The target was a bAvd-like domain-containing protein from Pseudomonadota, possibly just one domain of it. The site was a mostly helical surface with a short loop, mixing hydrophobic patches with lysines and arginines.

Target sequence: MALHTDTEIYKATYSLAQLVTQLVAGMPRNYKADFGAELRKRCMGLVMRVYEANTAADRVDVLRSMRQEVEAVNLCLRLSVDLKLISRGQYGRAIAITESIGKQATGWQKQSERALDAGLSRQPGQRAFESGRAAGPQAHRQAQKGYRRQSSE

Starting antibody Fv: VH: QVQLVQSGAEVKKPGASVKVSCKASGYTDDDYDIHWVRQAPGQGLEWMGTIFLPNGQTNYAQKFQGRVSMTRDTSTSTVYMELSSLRYEDTAVYYCARTPDDDDDDDDLTIQLGLEYWGQGTLVTVSS VL: QSVLTQPASVSGSPGQSITISCTGTSSDVAFNGLVSWYQQHPGKAPKLMIYEVSKRPSGVSSRFSGSKSGNTASLTISGLQAEDEADYYCFSLASAIETVFGGGTKLTVL

The two are predicted to dock like this:
Amino acid sequence: MALHTDTEIYKATYSLAQLVTQLVAGMPRNYKADFGAELRKRCMGLVMRVYEANTAADRVDVLRSMRQEVEAVNLCLRLSVDLKLISRGQYGRAIAITESIGKQATGWQKQSERALDAGLSRQPGQRAFESGRAAGPQAHRQAQKGYRRQSSE
Amino acid sequence: QVQLVQSGAEVKKPGASVKVSCKASGYTDDDYDIHWVRQAPGQGLEWMGTIFLPNGQTNYAQKFQGRVSMTRDTSTSTVYMELSSLRYEDTAVYYCARTPDDDDDDDDLTIQLGLEYWGQGTLVTVSS
Amino acid sequence: QSVLTQPASVSGSPGQSITISCTGTSSDVAFNGLVSWYQQHPGKAPKLMIYEVSKRPSGVSSRFSGSKSGNTASLTISGLQAEDEADYYCFSLASAIETVFGGGTKLTVL
Repeated sequence: MALHTDTEIYKATYSLAQLVTQLVAGMPRNYKADFGAELRKRCMGLVMRVYEANTAADRVDVLRSMRQEVEAVNLCLRLSVDLKLISRGQYGRAIAITESIGKQATGWQKQSERALDAGLSRQPGQRAFESGRAAGPQAHRQAQKGYRRQSSE
Repeated sequence: QVQLVQSGAEVKKPGASVKVSCKASGYTDDDYDIHWVRQAPGQGLEWMGTIFLPNGQTNYAQKFQGRVSMTRDTSTSTVYMELSSLRYEDTAVYYCARTPDDDDDDDDLTIQLGLEYWGQGTLVTVSS
Repeated sequence: QSVLTQPASVSGSPGQSITISCTGTSSDVAFNGLVSWYQQHPGKAPKLMIYEVSKRPSGVSSRFSGSKSGNTASLTISGLQAEDEADYYCFSLASAIETVFGGGTKLTVL
């Protein structure tokens, strides 16, 4: 089993946690204890989600939850800039990381859904009795490239 | 018109400190980053650090930790960079630079990492 | 401290197109859409030419374009002119909290 700490998504979530910890340290005291602490906690939660997804037997639900949690972090970051707690440059650095995390989580989720749909779990202890044999994502639809609807951007 | 006007050239001895100022004009909003970048003669650009104007939070390049201090005076729209324990290799032109203007469109609260406005530079010479 | 690698020099003749590369060693540095490019003439402050990989500030010629592929960002100058002779720097994240310039590329116009 490859260590989850060697993945690009782990590196991205850890980088976000480092950045946000610094940003919160610079916030006014009345924001650190509630708003800042919540933002830090959410970012550390993303790091734990990577570990959880790497060790889960069925990681699709973990990754789906992780994507929702990224959007919550994005909202807190937007509010941080609107309240002038962080600069637009600091916001840009943070959002670049959360976008990277979101794209990787989406790609990992879609890859995991394809594996379940195709029945590629052929481990000796996971024979055809695996419950996910035919329950994968919509096998009749082509997955779009990227982590969101691909269009001419 | 955003302008960043820096203090004049300085000559310092090794071991001294230098404090370079950067006065902003042409805007009243203070929610921008100010970066400091230096360039030794014949060399490339070297990022030193940044200061976030609303709360004074700083981030310094590891190379300068312990020797650099960036501060602000919001009443005069002036940022200061102080470099202590000067060495001969600190001889350089020191620039302040500001991040790009905001976009008024809500969809354009976007990622902007760039140094759009630059001061004229301040030559600091360290010699005995 | 540099994690952004640029060629030391490139050259081209008037009217040609040239490309300057900027390769990051960390996947979260050059490829989060935050790469910017600077032109510097001798004795002058740098000038922002490209931000967010491929966007041009107002007043920058459309002969300058930026792109990214994998871990490498590129600045392309088409229709090369004598005044394009300068040093060019890329700029991006070095880590979660630091930014860095590339080592710089001297463009010579023959």

Numbering is sequential along each chain. Initially, heavy-chain CDR2 covered the target's K84–S87 loop, heavy-chain CDR3 lay around target R88 and Y91, and light-chain CDR3 reached target L19, Q22 and R93.

All structures and binding changes came from a model's assessment of each interface, not from measurement. Each variant was built on the best design so far, called the template.

## Variant 1

Heavy-chain F52W + light-chain I97F was predicted to bind far better and became the template. The tryptophan kept target I86 and S87 and traded K84 for L85. The phenylalanine added target Q18 to L19 and Q22, though a backbone hydrogen bond to R93 disappeared. In the shifted pose, heavy-chain D33 and Q57 gained hydrogen bonds to the target's G89 backbone and Q90, respectively. Larger aromatic surfaces plausibly fitted these patches better, but neither mutation was tested alone.

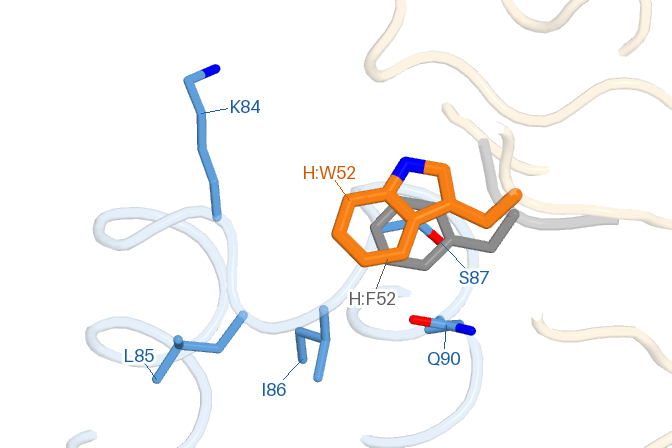
Heavy-chain F52W beside target K84–S87 and Q90, with the old side chain gray, the new one orange and target residues blue. In every panel, a dashed line is a polar contact in that particular model; some don't hold up in repeat predictions, and the text doesn't count them.

## Variant 2

With heavy-chain W52Q + light-chain S58E + A96Y, predicted affinity decreased sharply. The glutamine touched target S87 and Q90 but left L85 and I86, suggesting a cost to uncovering those hydrophobic residues. The tyrosine gained packing against target S15 and I97, while the glutamate stayed off the interface.

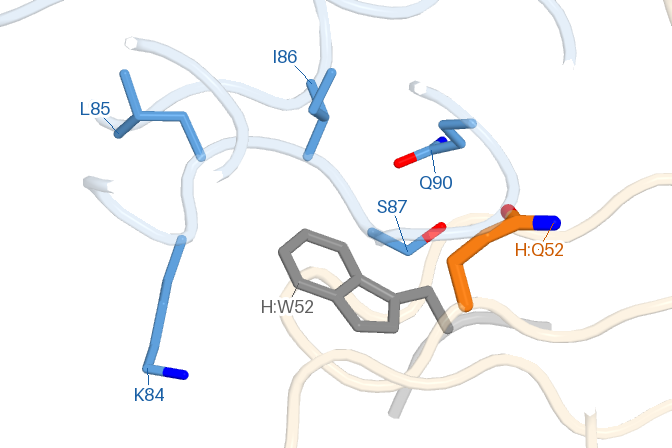
Heavy-chain W52Q beside target K84–S87 and Q90.

## Variant 3

Heavy-chain P100F + D107S + light-chain A96H was strongly disfavored by the calculation. In the template, the proline made no steady contact, and the aspartate and alanine only grazed the target. The model could not place this variant reliably, so its contacts offered no explanation.

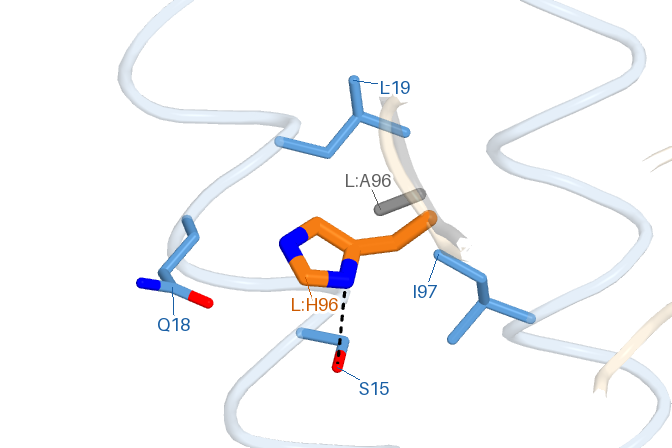
Light-chain A96H with target S15, Q18, L19 and I97.

## Variant 4

Heavy-chain T58A + light-chain V29I + Y51H was predicted to be highly deleterious. Only the threonine had a steady contact, a hydrogen bond from its backbone to target Q22, which alanine could in principle retain. The new pose was too uncertain to reveal a cause.

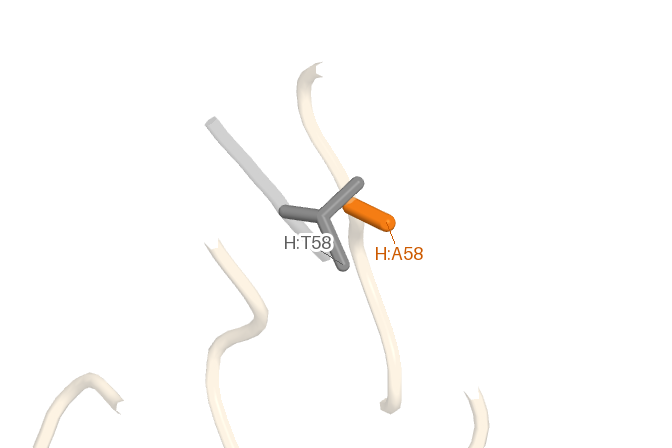
Heavy-chain T58A, with no target residue near enough to show.

## Variant 5

Heavy-chain D31E + T50L + T110I was predicted to bind worse. The glutamate preserved salt bridges to target K84 and R88, the leucine still only brushed R93, and the isoleucine exchanged a faint contact with I95 for one with R88. The pose moved and gained some packing elsewhere, leaving the decline unexplained.

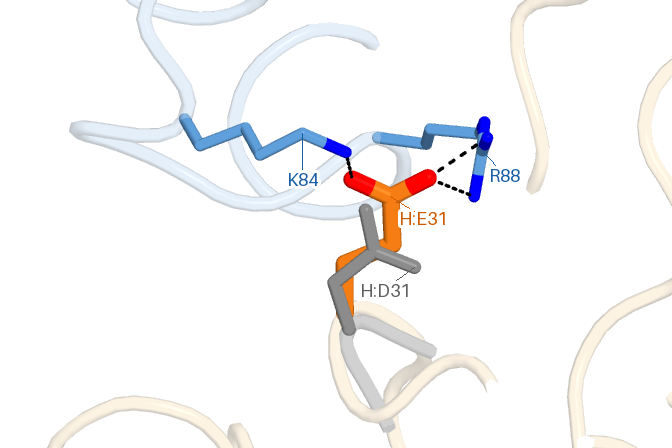
Heavy-chain D31E with target K84 and R88.

## Variant 6

Heavy-chain I111L + light-chain T99D was predicted to be neutral, so the template stayed. The leucine settled against target Y91 and G92, where isoleucine had no steady contact, and the aspartate turned a glancing contact with target R93 into a salt bridge. Extra contacts alone did not guarantee a better prediction.

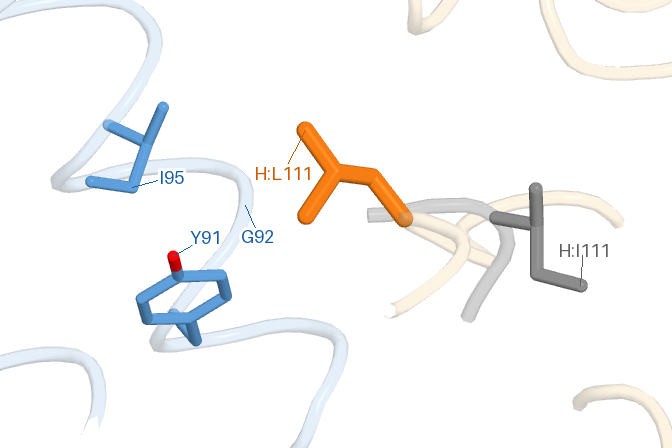
Heavy-chain I111L near target Y91, G92 and I95.

## Variant 7

Heavy-chain Q57N + D108E was predicted to diminish binding. The glutamine had hydrogen-bonded to the target's Q22 backbone and Q90, whereas asparagine merely skimmed G26 and Q90. Being one methylene shorter, it probably could not span the gap. Heavy-chain position 108 had no steady contact either way, making it the less likely cause.

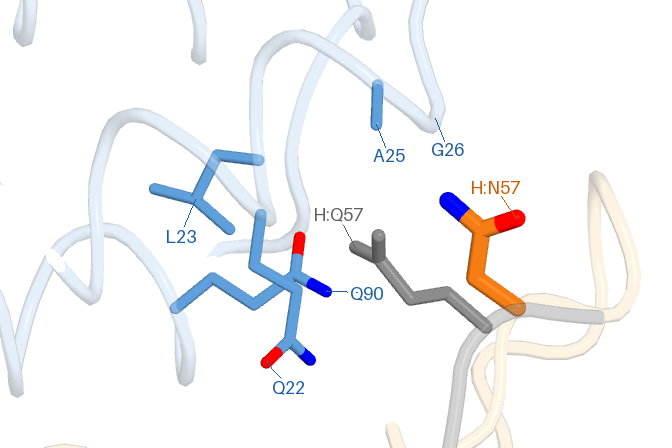
Heavy-chain Q57N near target Q22, G26 and Q90.

## Variant 8

Light-chain L93E + A96L was predicted to bind much worse. The glutamate added a salt bridge to target R93, and the new leucine packed against target S15, Q18 and L19. However, the pose shifted, and heavy-chain D33 and Q57 lost hydrogen bonds to target G89, Q22 and Q90. Local gains may have come at the expense of the heavy chain's fit.

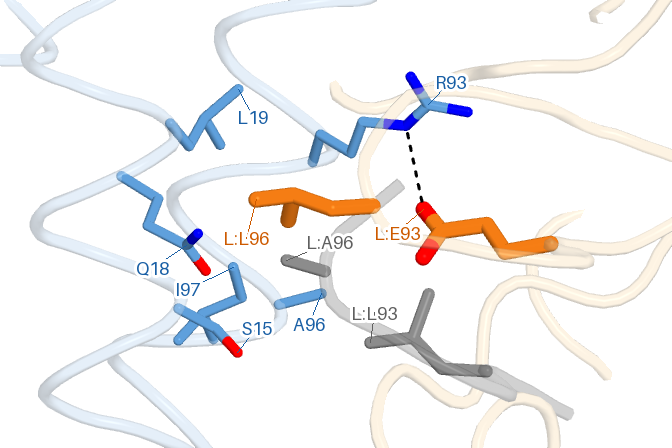
Light-chain L93E + A96L with target S15, Q18, L19 and R93.

## Variant 9

Predicted affinity decreased with heavy-chain Q57F + D102N + L109V. The phenylalanine lay against target Q22 and L23 but could not replace glutamine's hydrogen bonds, and the asparagine reduced a salt bridge with target R88 to a hydrogen bond. The valine touched more of the target than leucine had, so the polar losses seemed the likelier cost.

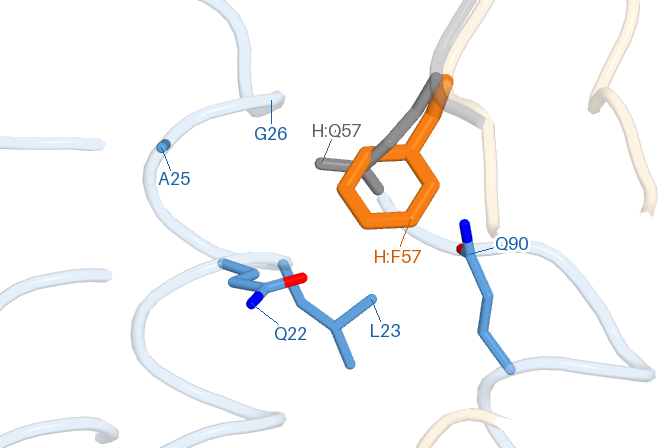
Heavy-chain Q57F near target Q22, L23 and Q90.

## Variant 10

Heavy-chain D108E + Q112D left predicted affinity essentially unchanged and was not kept. The glutamate again made no steady contact, and the aspartate gave up glutamine's packing on target R88. That arginine also lost salt bridges to heavy-chain D31 and D102 but gained a hydrogen bond to the heavy-chain P100 backbone, perhaps in compensation.

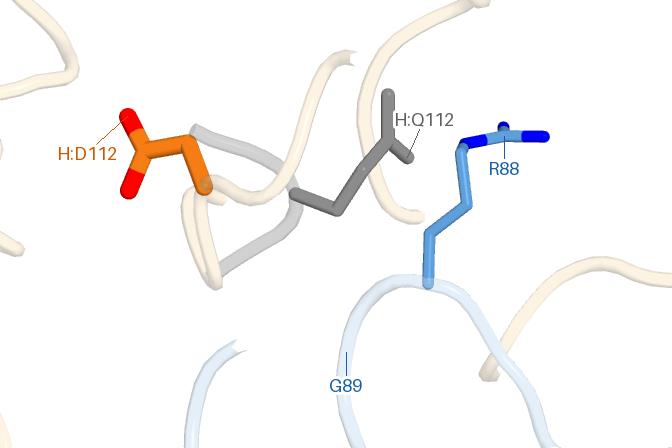
Heavy-chain Q112D beside target R88 and G89.

## Variant 11

Heavy-chain L113R + light-chain L34E was disfavored by the calculation. The heavy-chain leucine had rested on target G89 and R93, and the light-chain leucine on target A96. Both replacements lost that packing, and the arginine brought positive charge close to target R88. Either effect could have contributed.

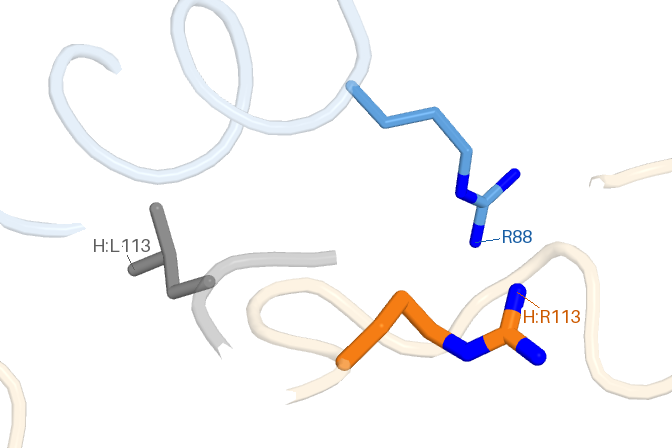
Heavy-chain L113R with target R88.

## Variant 12

Heavy-chain L53P + I111L + Q112G was predicted to boost binding and became the template. The new leucine again met target Y91 and G92, the glycine only brushed R88 and G89, and the proline had no steady contact. Since I111L had also appeared in a neutral variant, the proline or glycine may have helped by reshaping a loop, though no mutation was isolated.

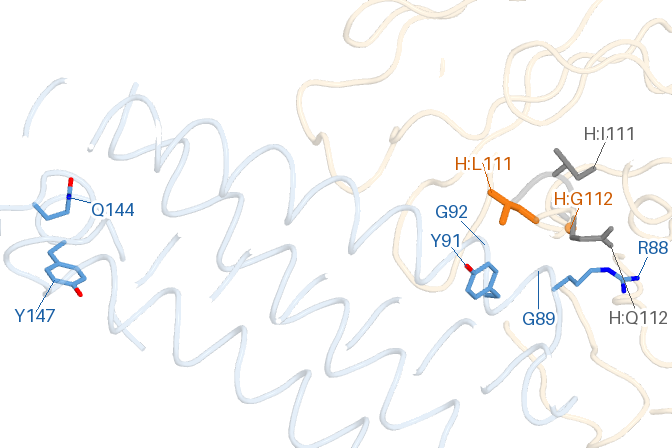
Heavy-chain I111L + Q112G near target R88, G89, Y91 and G92.

## Variant 13

Heavy-chain G112A + light-chain L34V + A96K was predicted to bind worse than the new template. The alanine packed against target R88 and the lysine reached target S15 and Q18, but the shorter valine lost target G92. Heavy-chain Y32 also came away from target R88, so the new contacts may have displaced more useful ones.

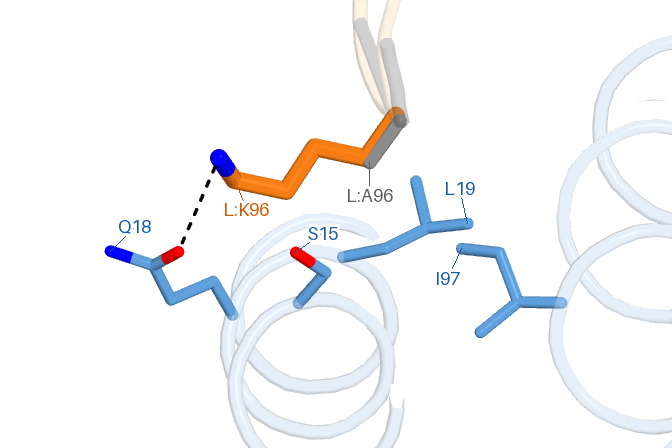
Light-chain A96K with target S15, Q18, L19 and I97.

## Variant 14

Heavy-chain D33S + light-chain F97E was predicted to diminish binding greatly. The serine lost aspartate's hydrogen bonds to target S87 and the G89 backbone. The glutamate made a backbone hydrogen bond to target R93 but abandoned the ring's packing on Q18, L19 and Q22. Two likely anchors went at once, and their costs could not be separated.

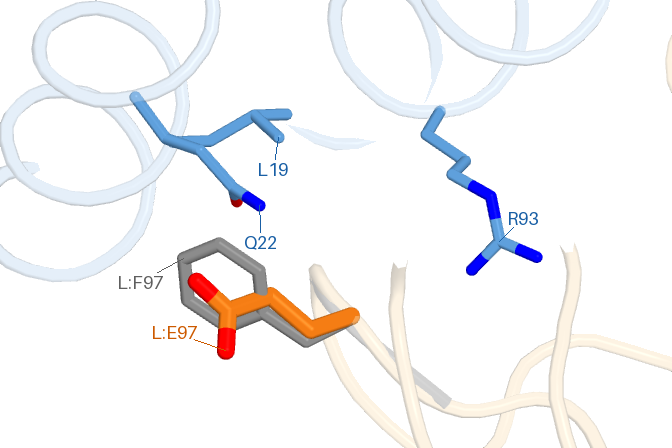
Light-chain F97E near target L19, Q22 and R93.

## Variant 15

Heavy-chain L111F + light-chain L93K + A96V was heavily disfavored by the calculation. The phenylalanine kept target Y91 but traded G92 for R88. The lysine largely lost leucine's packing on target R93, possibly through charge repulsion. The valine touched target S15 and L19 but lacked alanine's backbone hydrogen bond to R93.

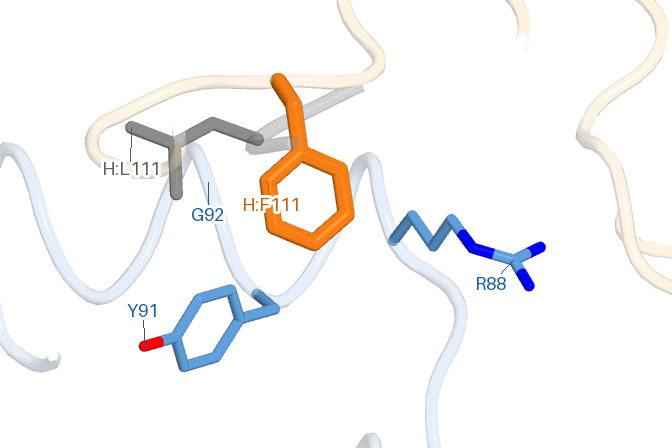
Heavy-chain L111F beside target R88, Y91 and G92.

## Variant 16

For heavy-chain N55P + L111G, predicted affinity decreased steeply. The proline touched target G26 but lost asparagine's hydrogen bond to its backbone, and glycine had no side chain to offer target Y91 and G92. Heavy-chain W52 also slid off target L85 toward Q90 and R93, suggesting a wider disturbance.

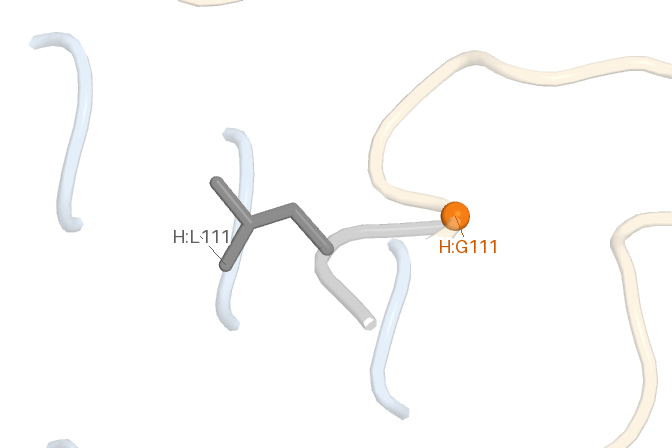
Heavy-chain L111G, with no target residue close enough to draw.

## The resulting design and its lessons

The best design was variant 12, predicted to bind far better than the start. It carried heavy-chain F52W + L53P + I111L + Q112G and light-chain I97F.

Final sequences: VH: QVQLVQSGAEVKKPGASVKVSCKASGYTDDDYDIHWVRQAPGQGLEWMGTIWPPNGQTNYAQKFQGRVSMTRDTSTSTVYMELSSLRYEDTAVYYCARTPDDDDDDDDLTLGLGLEYWGQGTLVTVSS VL: QSVLTQPASVSGSPGQSITISCTGTSSDVAFNGLVSWYQQHPGKAPKLMIYEVSKRPSGVSSRFSGSKSGNTASLTISGLQAEDEADYYCFSLASAFETVFGGGTKLTVL

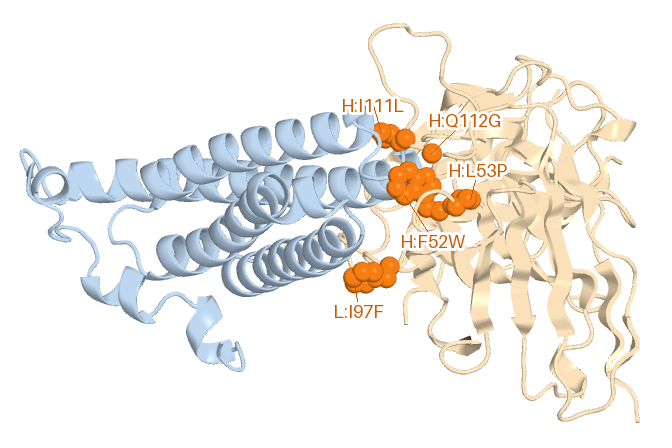
The final complex, with the target pale blue, the binder pale orange and side chains that differ from the start as orange spheres.

The predictions favored two aromatic anchors: heavy-chain W52 on target L85–S87, and light-chain F97 on target Q18, L19 and Q22. Leucines supplied further packing, with heavy-chain L109, L111 and L113 and light-chain L34 and L93 lining the target helix from R88 to R93.

The favored polar contacts came from side chains of suitable reach: heavy-chain D33 to target S87 and G89, heavy-chain N55 to target G26, and heavy-chain Q57 to target Q22 and Q90. Acidic heavy-chain D31 and D102 paired with target K84 and R88, respectively.

The predictions argued against replacing the packing leucines or the light-chain phenylalanine with charged residues, and against giving up those hydrogen bonds. They also favored keeping light-chain A96 small, since every variant that enlarged it was predicted to bind worse, even when it gained contacts. Because mutations always came in groups, each of these single-position preferences remains an inference.